# Mutating a minibinder against UPF0145 protein CMA63_01400

The target is UPF0145 protein CMA63_01400.

Target sequence: MQPALNLMFSNTETIPGTTIVKSMGVVTGSTVRAKNVFKDIGAGLKNIVGGELKAYTELLQESRNEALYRMLSEAQSRGANAVVNVRFATSSVAGGASELLAYGTAVTVQ

Starting binder sequence: PGWVLQVDPDPGFSQEDAEIVLLILQDIFEEYGYDEFDKYAKLAEELGFYVALEPVDSKEEALEIAQKYTELFKKLKQ

The two are predicted to dock like this:
Amino acid sequence: MQPALNLMFSNTETIPGTTIVKSMGVVTGSTVRAKNVFKDIGAGLKNIVGGELKAYTELLQESRNEALYRMLSEAQSRGANAVVNVRFATSSVAGGASELLAYGTAVTVQ
Amino acid sequence: PGWVLQVDPDPGFSQEDAEIVLLILQDIFEEYGYDEFDKYAKLAEELGFYVALEPVDSKEEALEIAQKYTELFKKLKQ
């Protein structure tokens, strides 16, 4: 039960049709990674080229959406109306579980 | 010590495509180690993805390195 967030976001440097007028710096969101969702790891890359991505996307939705929401929530708390350069990464730190990281640059656009 | 893994797409792929490649490569690295990861990372690069795997000592360092590669990958796409 998370409130809706009304921010634009994109993996591009800008939001088409707008101008960045202020930067509030890097925002992040993370979540513990979902369990291994791929049973035939080698074939997965070929399926991306073959256009069978939908099945994999549905398996990944929970963690992706949580990390993204947390990032957007931080951006909103800083007064941003958009996040640009959105990327995902995974990481682990010694002794810790793997995490899915979402990050981007919180900005105000006009 | 830990690690951070990042994947960015060429313009012919979406960010969602890169996220799927990211998780596949992470599973390979965790299950089979660096040598097998490197083999599939090179395949992903041939398919149109930019891949970086780096050691890190903290989550803060992971974020810094990920931002560095985000900027590097943008320049390579131009």

Every structure and binding effect described here is a computer prediction, not a measurement.

## 1. K59R

In the binder's third helix, K59 hydrogen-bonds to target S30 and forms a salt bridge with target E99. What do you predict K59R does to complex formation?

Complex formation is predicted to be essentially unaffected. Arginine keeps the salt bridge but loses the hydrogen bond, which suggests that either positive side chain serves here. The starting design remains the parent sequence.

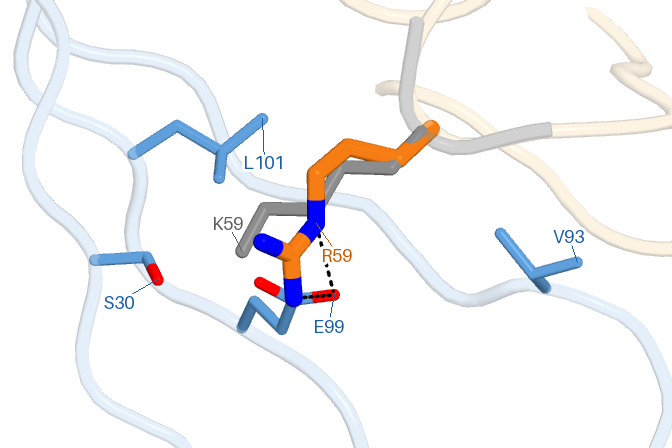
K59R beside target S30, V93, E99 and L101, with the old side chain in gray, the new one in orange and target residues in blue. The close-ups each come from a single predicted structure, whose polar contacts are dashed; the text follows the consensus of the predictions, so the two can differ.

## 2. Q67F+K77M

Along the same helix, binder Q67 rests against target V26 and Y103, while binder K77 lies near the like-charged target R87. How would Q67F+K77M change engagement with the target?

Predicted engagement stays about the same. F67 touches the residues that glutamine did, and M77 finds no lasting partner. Adding an aromatic ring while removing a possible repulsion brings no net benefit, so neither mutation is kept.

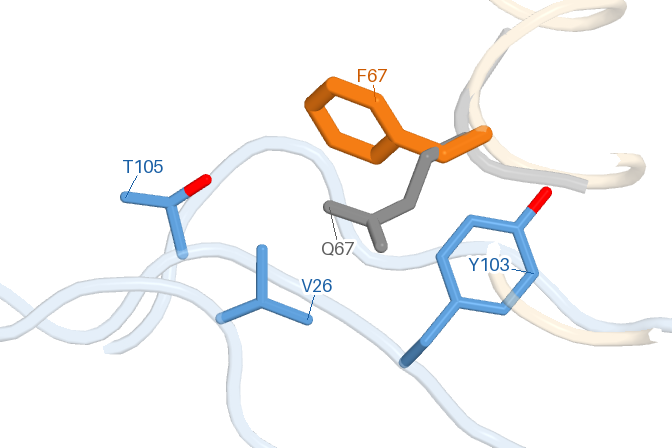
Q67F with target V26, Y103 and T105.

## 3. A66E

Binder A66, also in the third helix, sits against target Y103 and hydrogen-bonds to it through the backbone. Would the A66E mutant bind less or more avidly than the parent sequence?

Far less avidly, by prediction, and the mutation is discarded. The mutant cannot be placed reliably on the target. Alanine probably lets the helix lie close to the target's strands, leaving little room or water for a long, charged glutamate.

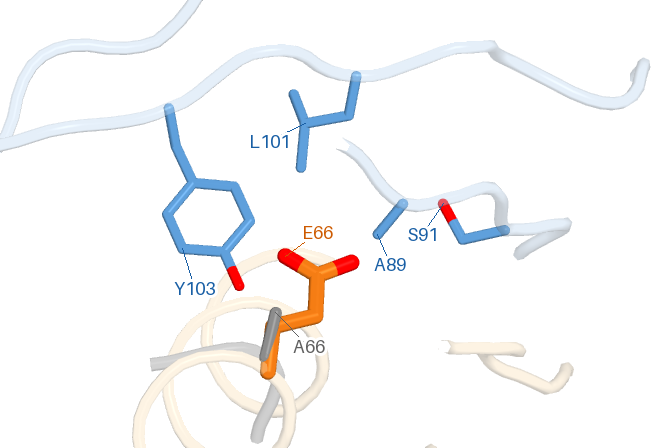
A66E with target A89, S91, L101 and Y103.

## 4. L43E

In the binder's second helix, L43 makes a hydrophobic contact with target L45. How does L43E alter the interaction?

The predicted interaction is enhanced, and this mutant becomes the parent sequence. E43 lies against target G44 and L45 and hydrogen-bonds to the backbone of L45 and K46. Backbone NH groups near the start of a helix often lack partners, so the carboxylate may cap this target helix in a way leucine cannot.

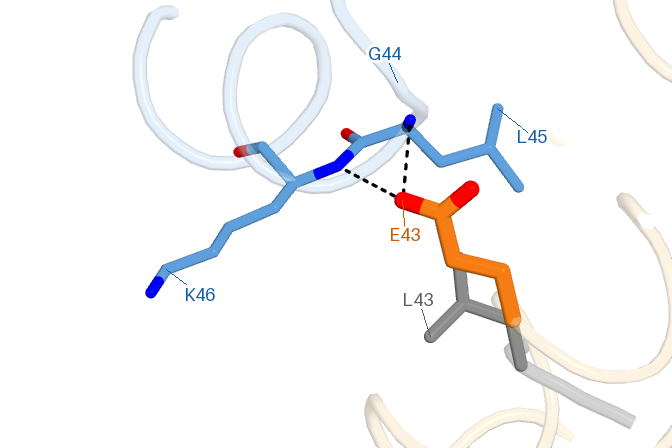
L43E with target G44, L45 and K46.

## 5. A62L

Binder A62, in the third helix, only grazes target S91. What outcome do you expect from A62L for complex formation?

Complex formation is predicted to be disfavored, so alanine stays. L62 does reach target S91 and L101, but added contact need not mean a better fit. One turn from binder A66, the larger side chain may wedge the helix away from the target's strands.

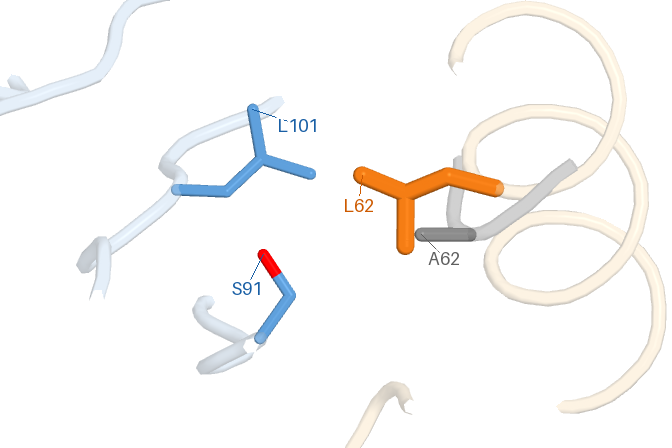
A62L with target S91 and L101.

## 6. D57H

D57 sits in a binder loop and has only marginal contact with target V93. How would D57H affect engagement?

It leaves modelled engagement about unchanged and is not adopted. Histidine is just as peripheral as aspartate, probably too far from the target for the change in charge and shape to matter.

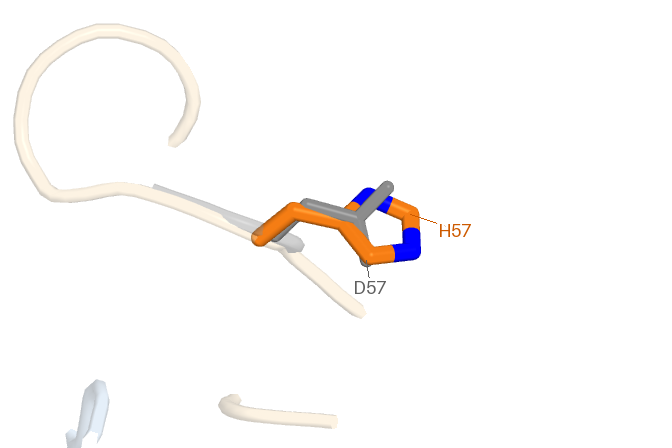
D57H, with no target residue near enough to be drawn.

## 7. L47N

Binder L47, in the second helix, leans on target L45 and K46. Does the L47N mutant bind less or more avidly than the parent sequence?

About equally avidly, the prediction says, and leucine is retained. N47 shifts its contact to target V49. A neutral polar side chain can evidently stand in here, which suggests that leucine's hydrophobic contact is dispensable.

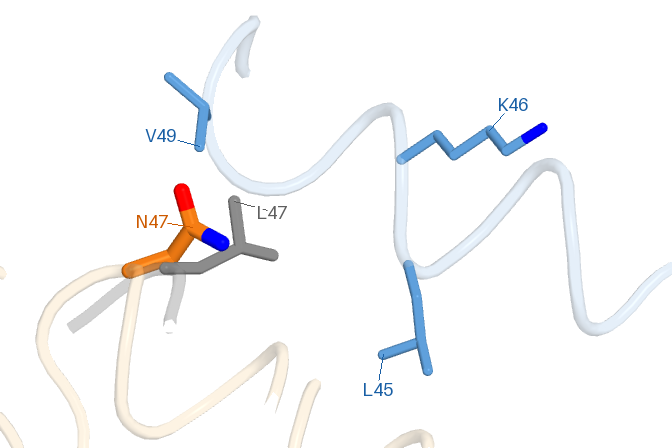
L47N with target L45, K46 and V49.

## 8. I20L

In the binder's first helix, I20 nestles against target L60. What does I20L do to the interaction?

The predicted interaction is essentially unaltered, so the parent sequence stands. L20 contacts target I48 and Y56 instead, while binder I24 loses touch with target L45. This hydrophobic patch seems able to accommodate either isomer by trading one contact for another.

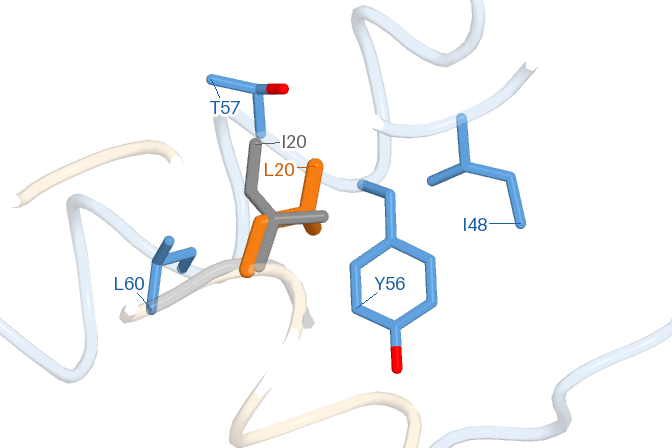
I20L with target I48, Y56, T57 and L60.

## 9. L22F

Binder L22, also in the first helix, lies across the target strand residues F88, A89 and T90. Can you predict the effect of L22F on complex formation?

Complex formation is predicted to be strongly disfavored, and the mutation is dropped. No dependable binding arrangement emerges. Both residues are hydrophobic, so shape is the likely problem: a rigid ring may not fit where leucine meets the strand.

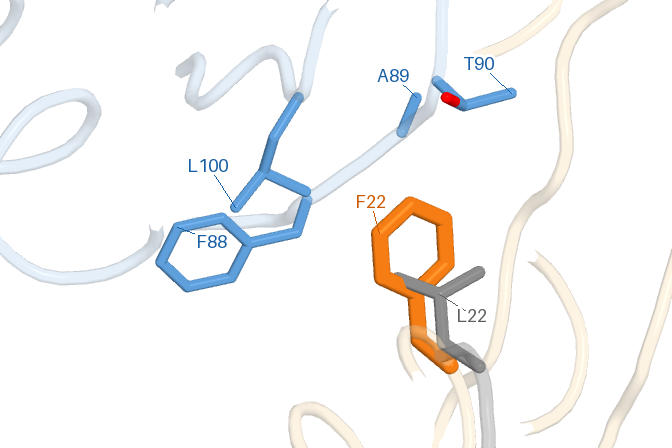
L22F with target F88, A89, T90 and L100.

## 10. L23Y

The next binder residue, L23, touches target R33 and L60. How would L23Y change engagement?

Engagement is predicted to stay much the same, and the mutation is not carried forward. Y23 keeps both contacts and extends to target L100. There appears to be room for a ring here, unlike at position 22, although filling it earns no clear gain.

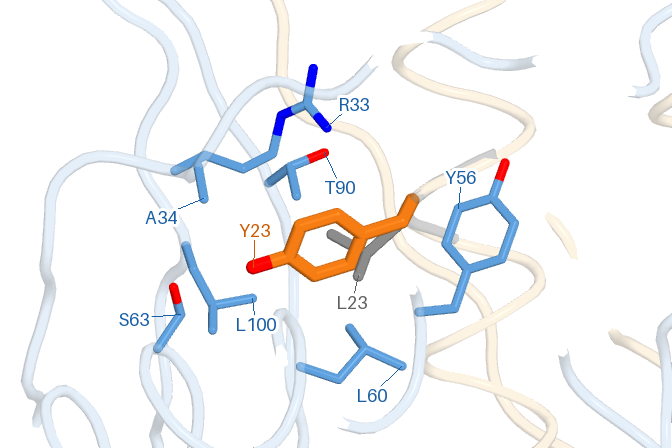
L23Y with target residues including R33, Y56, L60 and L100.

## 11. L47D

Binder L47 still rests against target L45 and K46. Would you expect the L47D mutant to bind less or more avidly than the parent sequence?

It is predicted to bind far less avidly and is set aside, with the model unable to settle on a trustworthy complex. Since the similarly sized asparagine is tolerated, the negative charge is the likely cause. Despite the nearby target K46, aspartate may be costly to shield from water, or may repel binder E43 one turn away.

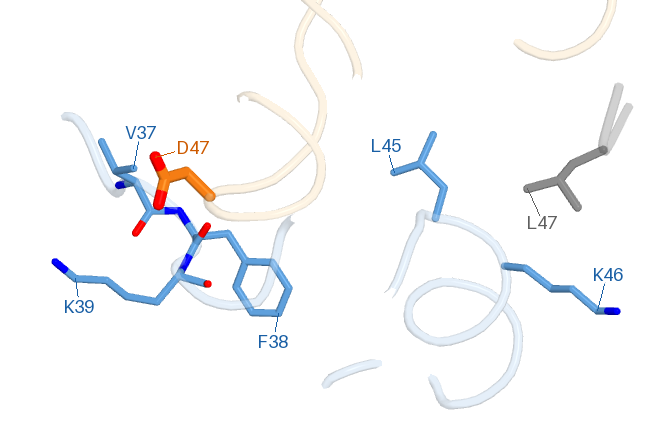
L47D, superposed on the parent sequence's pose, with target V37, F38, K39, L45 and K46.

## 12. V21A+V56K

Binder V21, in the first helix, just brushes target V49, and binder V56, in the second strand, is similarly marginal to target S92. How does V21A+V56K alter the interaction?

The predicted interaction is greatly diminished, and both valines stay. The mutant has no reliable placement on the target, and such faint contacts do not explain why. One or both valines may support the binder's own fold, but their effects cannot be separated.

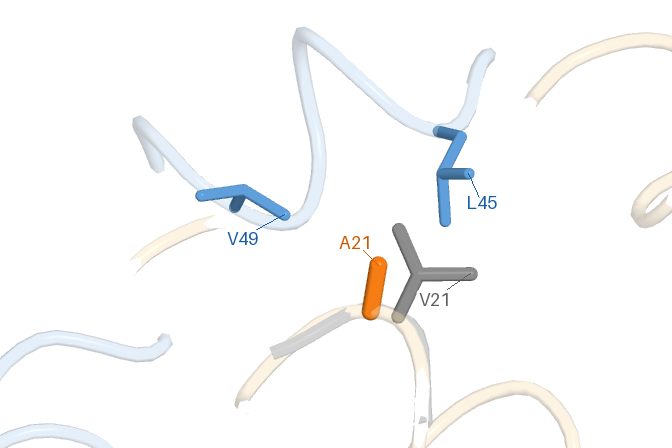
V21A with target L45 and V49.

## 13. W3K

In the binder's first strand, W3 covers target T90, S91 and S92 and pairs with S92 through backbone hydrogen bonding. What would you predict for complex formation with W3K?

It is predicted to be largely unaffected, and tryptophan remains. K3 gives up the ring's packing but preserves the backbone pairing and adds a hydrogen bond to target S92. The strand pairing probably matters more than the side chain it carries.

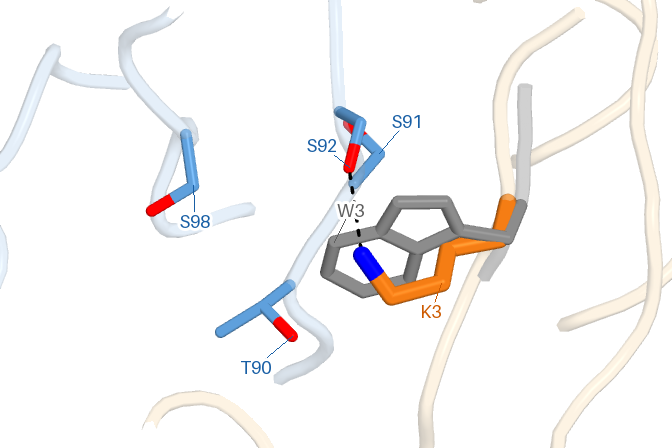
W3K with target T90, S91, S92 and S98.

## 14. E30Q

Binder E30, in the first helix, hydrogen-bonds to target S98. How would E30Q affect engagement?

It leaves predicted engagement about unchanged and is not kept. Q30 makes the same hydrogen bond, so the negative charge seems unnecessary at this position.

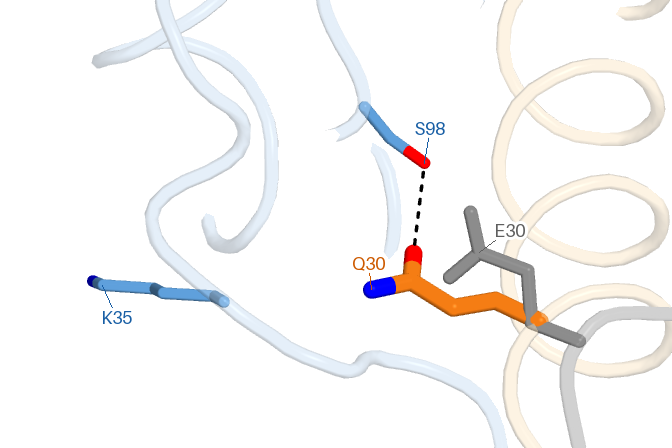
E30Q with target K35 and S98.

## 15. T70D

In the binder's third helix, T70 touches target R87 and hydrogen-bonds to target Y103. Is the T70D mutant likely to bind less or more avidly than the parent sequence?

More avidly, according to the prediction, so T70D joins L43E in the parent sequence. D70 retains both interactions and also presses against Y103, although a few neighboring contacts lapse. A carboxylate is a good acceptor for a tyrosine hydroxyl and may benefit from the positive charge of R87, even though no salt bridge is modelled.

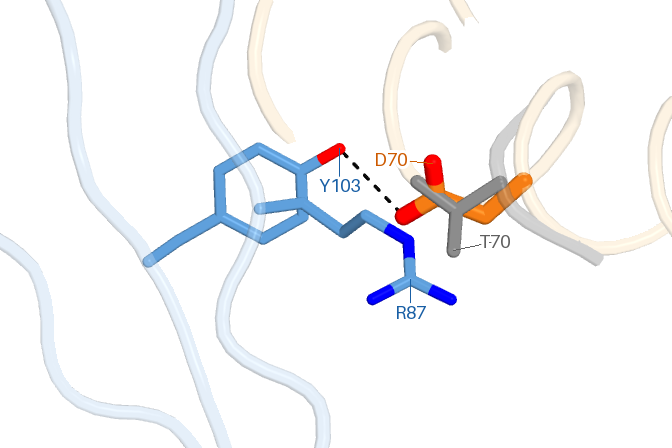
T70D with target R87 and Y103.

## 16. Q26D

Binder Q26, in the first helix, lies against target R33, T90 and S98, hydrogen-bonding to R33 and S98. What effect does Q26D have on the interaction?

The predicted interaction is enhanced, and Q26D enters the parent sequence. D26 forms a salt bridge with R33 and hydrogen-bonds to both T90 and S98, while binder D27 gains a hydrogen bond to the backbone of target V37. A short acid plausibly suits this site because it meets an arginine and hydroxyl groups at once.

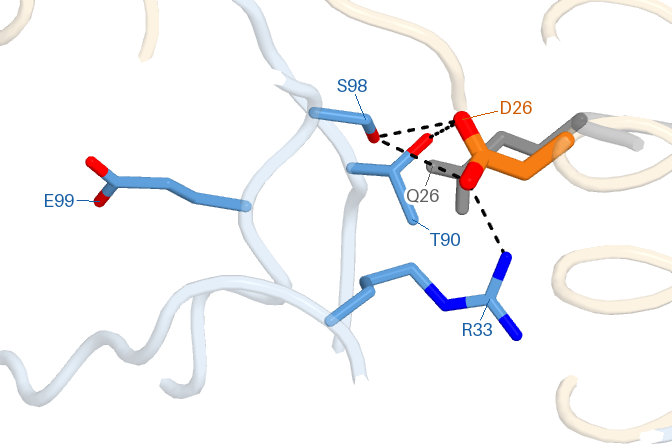
Q26D with target R33, T90, S98 and E99.

## 17. L63I

In the binder's third helix, L63 sits on target V26, T28 and Y103. What outcome do you predict for complex formation with L63I?

Complex formation is predicted to be about as favorable as before, and the parent sequence is unchanged. I63 keeps T28 and Y103 and exchanges V26 for target L101. The two hydrophobic shapes appear to cover this surface comparably well.

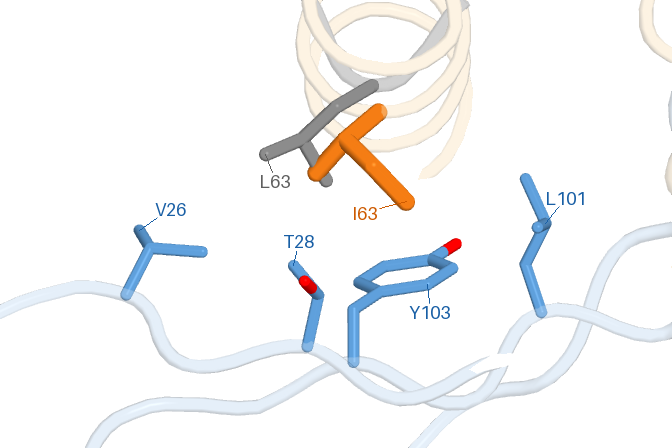
L63I with target V26, T28, L101 and Y103.

## 18. Y40Q+L63I

Binder Y40, in the second helix, leans against target L45, and binder L63 again contacts target V26, T28 and Y103. How would Y40Q+L63I change engagement?

It strengthens predicted engagement, and both mutations are kept. Q40 stays against L45 and hydrogen-bonds to its backbone, while binder E43 gives up its bonds to that stretch. I63 repeats its shift toward target L101. Because L63I alone makes little difference, the gain probably comes from Y40Q or from the combination, with glutamine perhaps taking over the capping role.

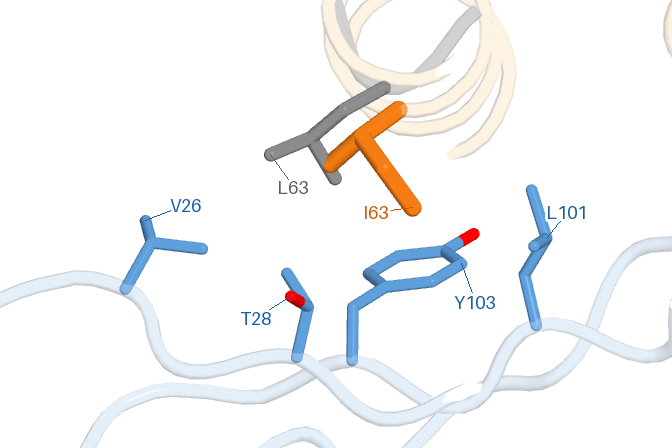
L63I in the double mutant, with target V26, T28, L101 and Y103.

## The resulting design and what the target favors

The best design carries Q26D+Y40Q+L43E+L63I+T70D. It is predicted to bind far better than the starting design, with a confidently modelled interface.

Final binder sequence: PGWVLQVDPDPGFSQEDAEIVLLILDDIFEEYGYDEFDKQAKEAEELGFYVALEPVDSKEEAIEIAQKYDELFKKLKQ

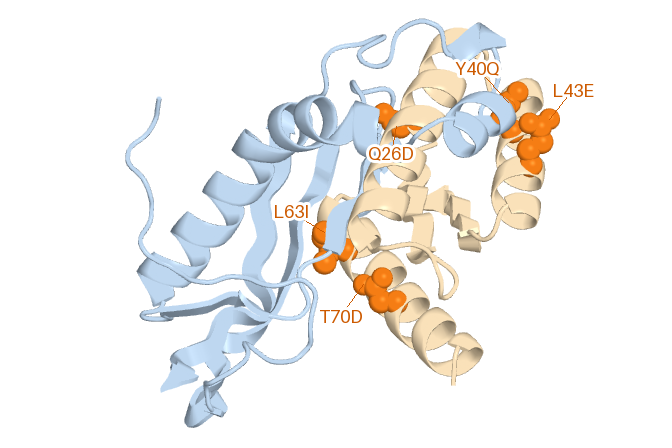
The whole final complex, with the target in pale blue, the binder in pale orange and the side chains that differ from the start as orange spheres.

The predictions favor a binder that pairs its first strand, through positions 3 and 5, with the backbone of target S92 and T90. Hydrophobic residues at binder positions 20 to 25 cover target F38, L45, I48, L53, Y56, L60 and F88. Position 22 favors leucine over a ring, whereas position 23 accepts tyrosine. The third helix meets the target's strands with alanines at 62 and 66, leucine or isoleucine at 63, and a positive residue at 59 facing target E99.

The predicted gains come with well-placed polar groups: aspartate at binder position 26 for target R33, T90 and S98, aspartate at 70 for target Y103 and R87, and a hydrogen-bonding side chain at 40 or 43 for the backbone around target L45. Binder positions 30 and 57 and the side chain at 3 tolerate the changes tried.

The predictions argue against extra bulk at binder positions 22 and 62, glutamate at 66, aspartate at 47, and the combination V21A+V56K. They favor an acid where a hydrogen-bond donor is within reach and there is room for it, and small or closely fitting side chains where the two proteins press together.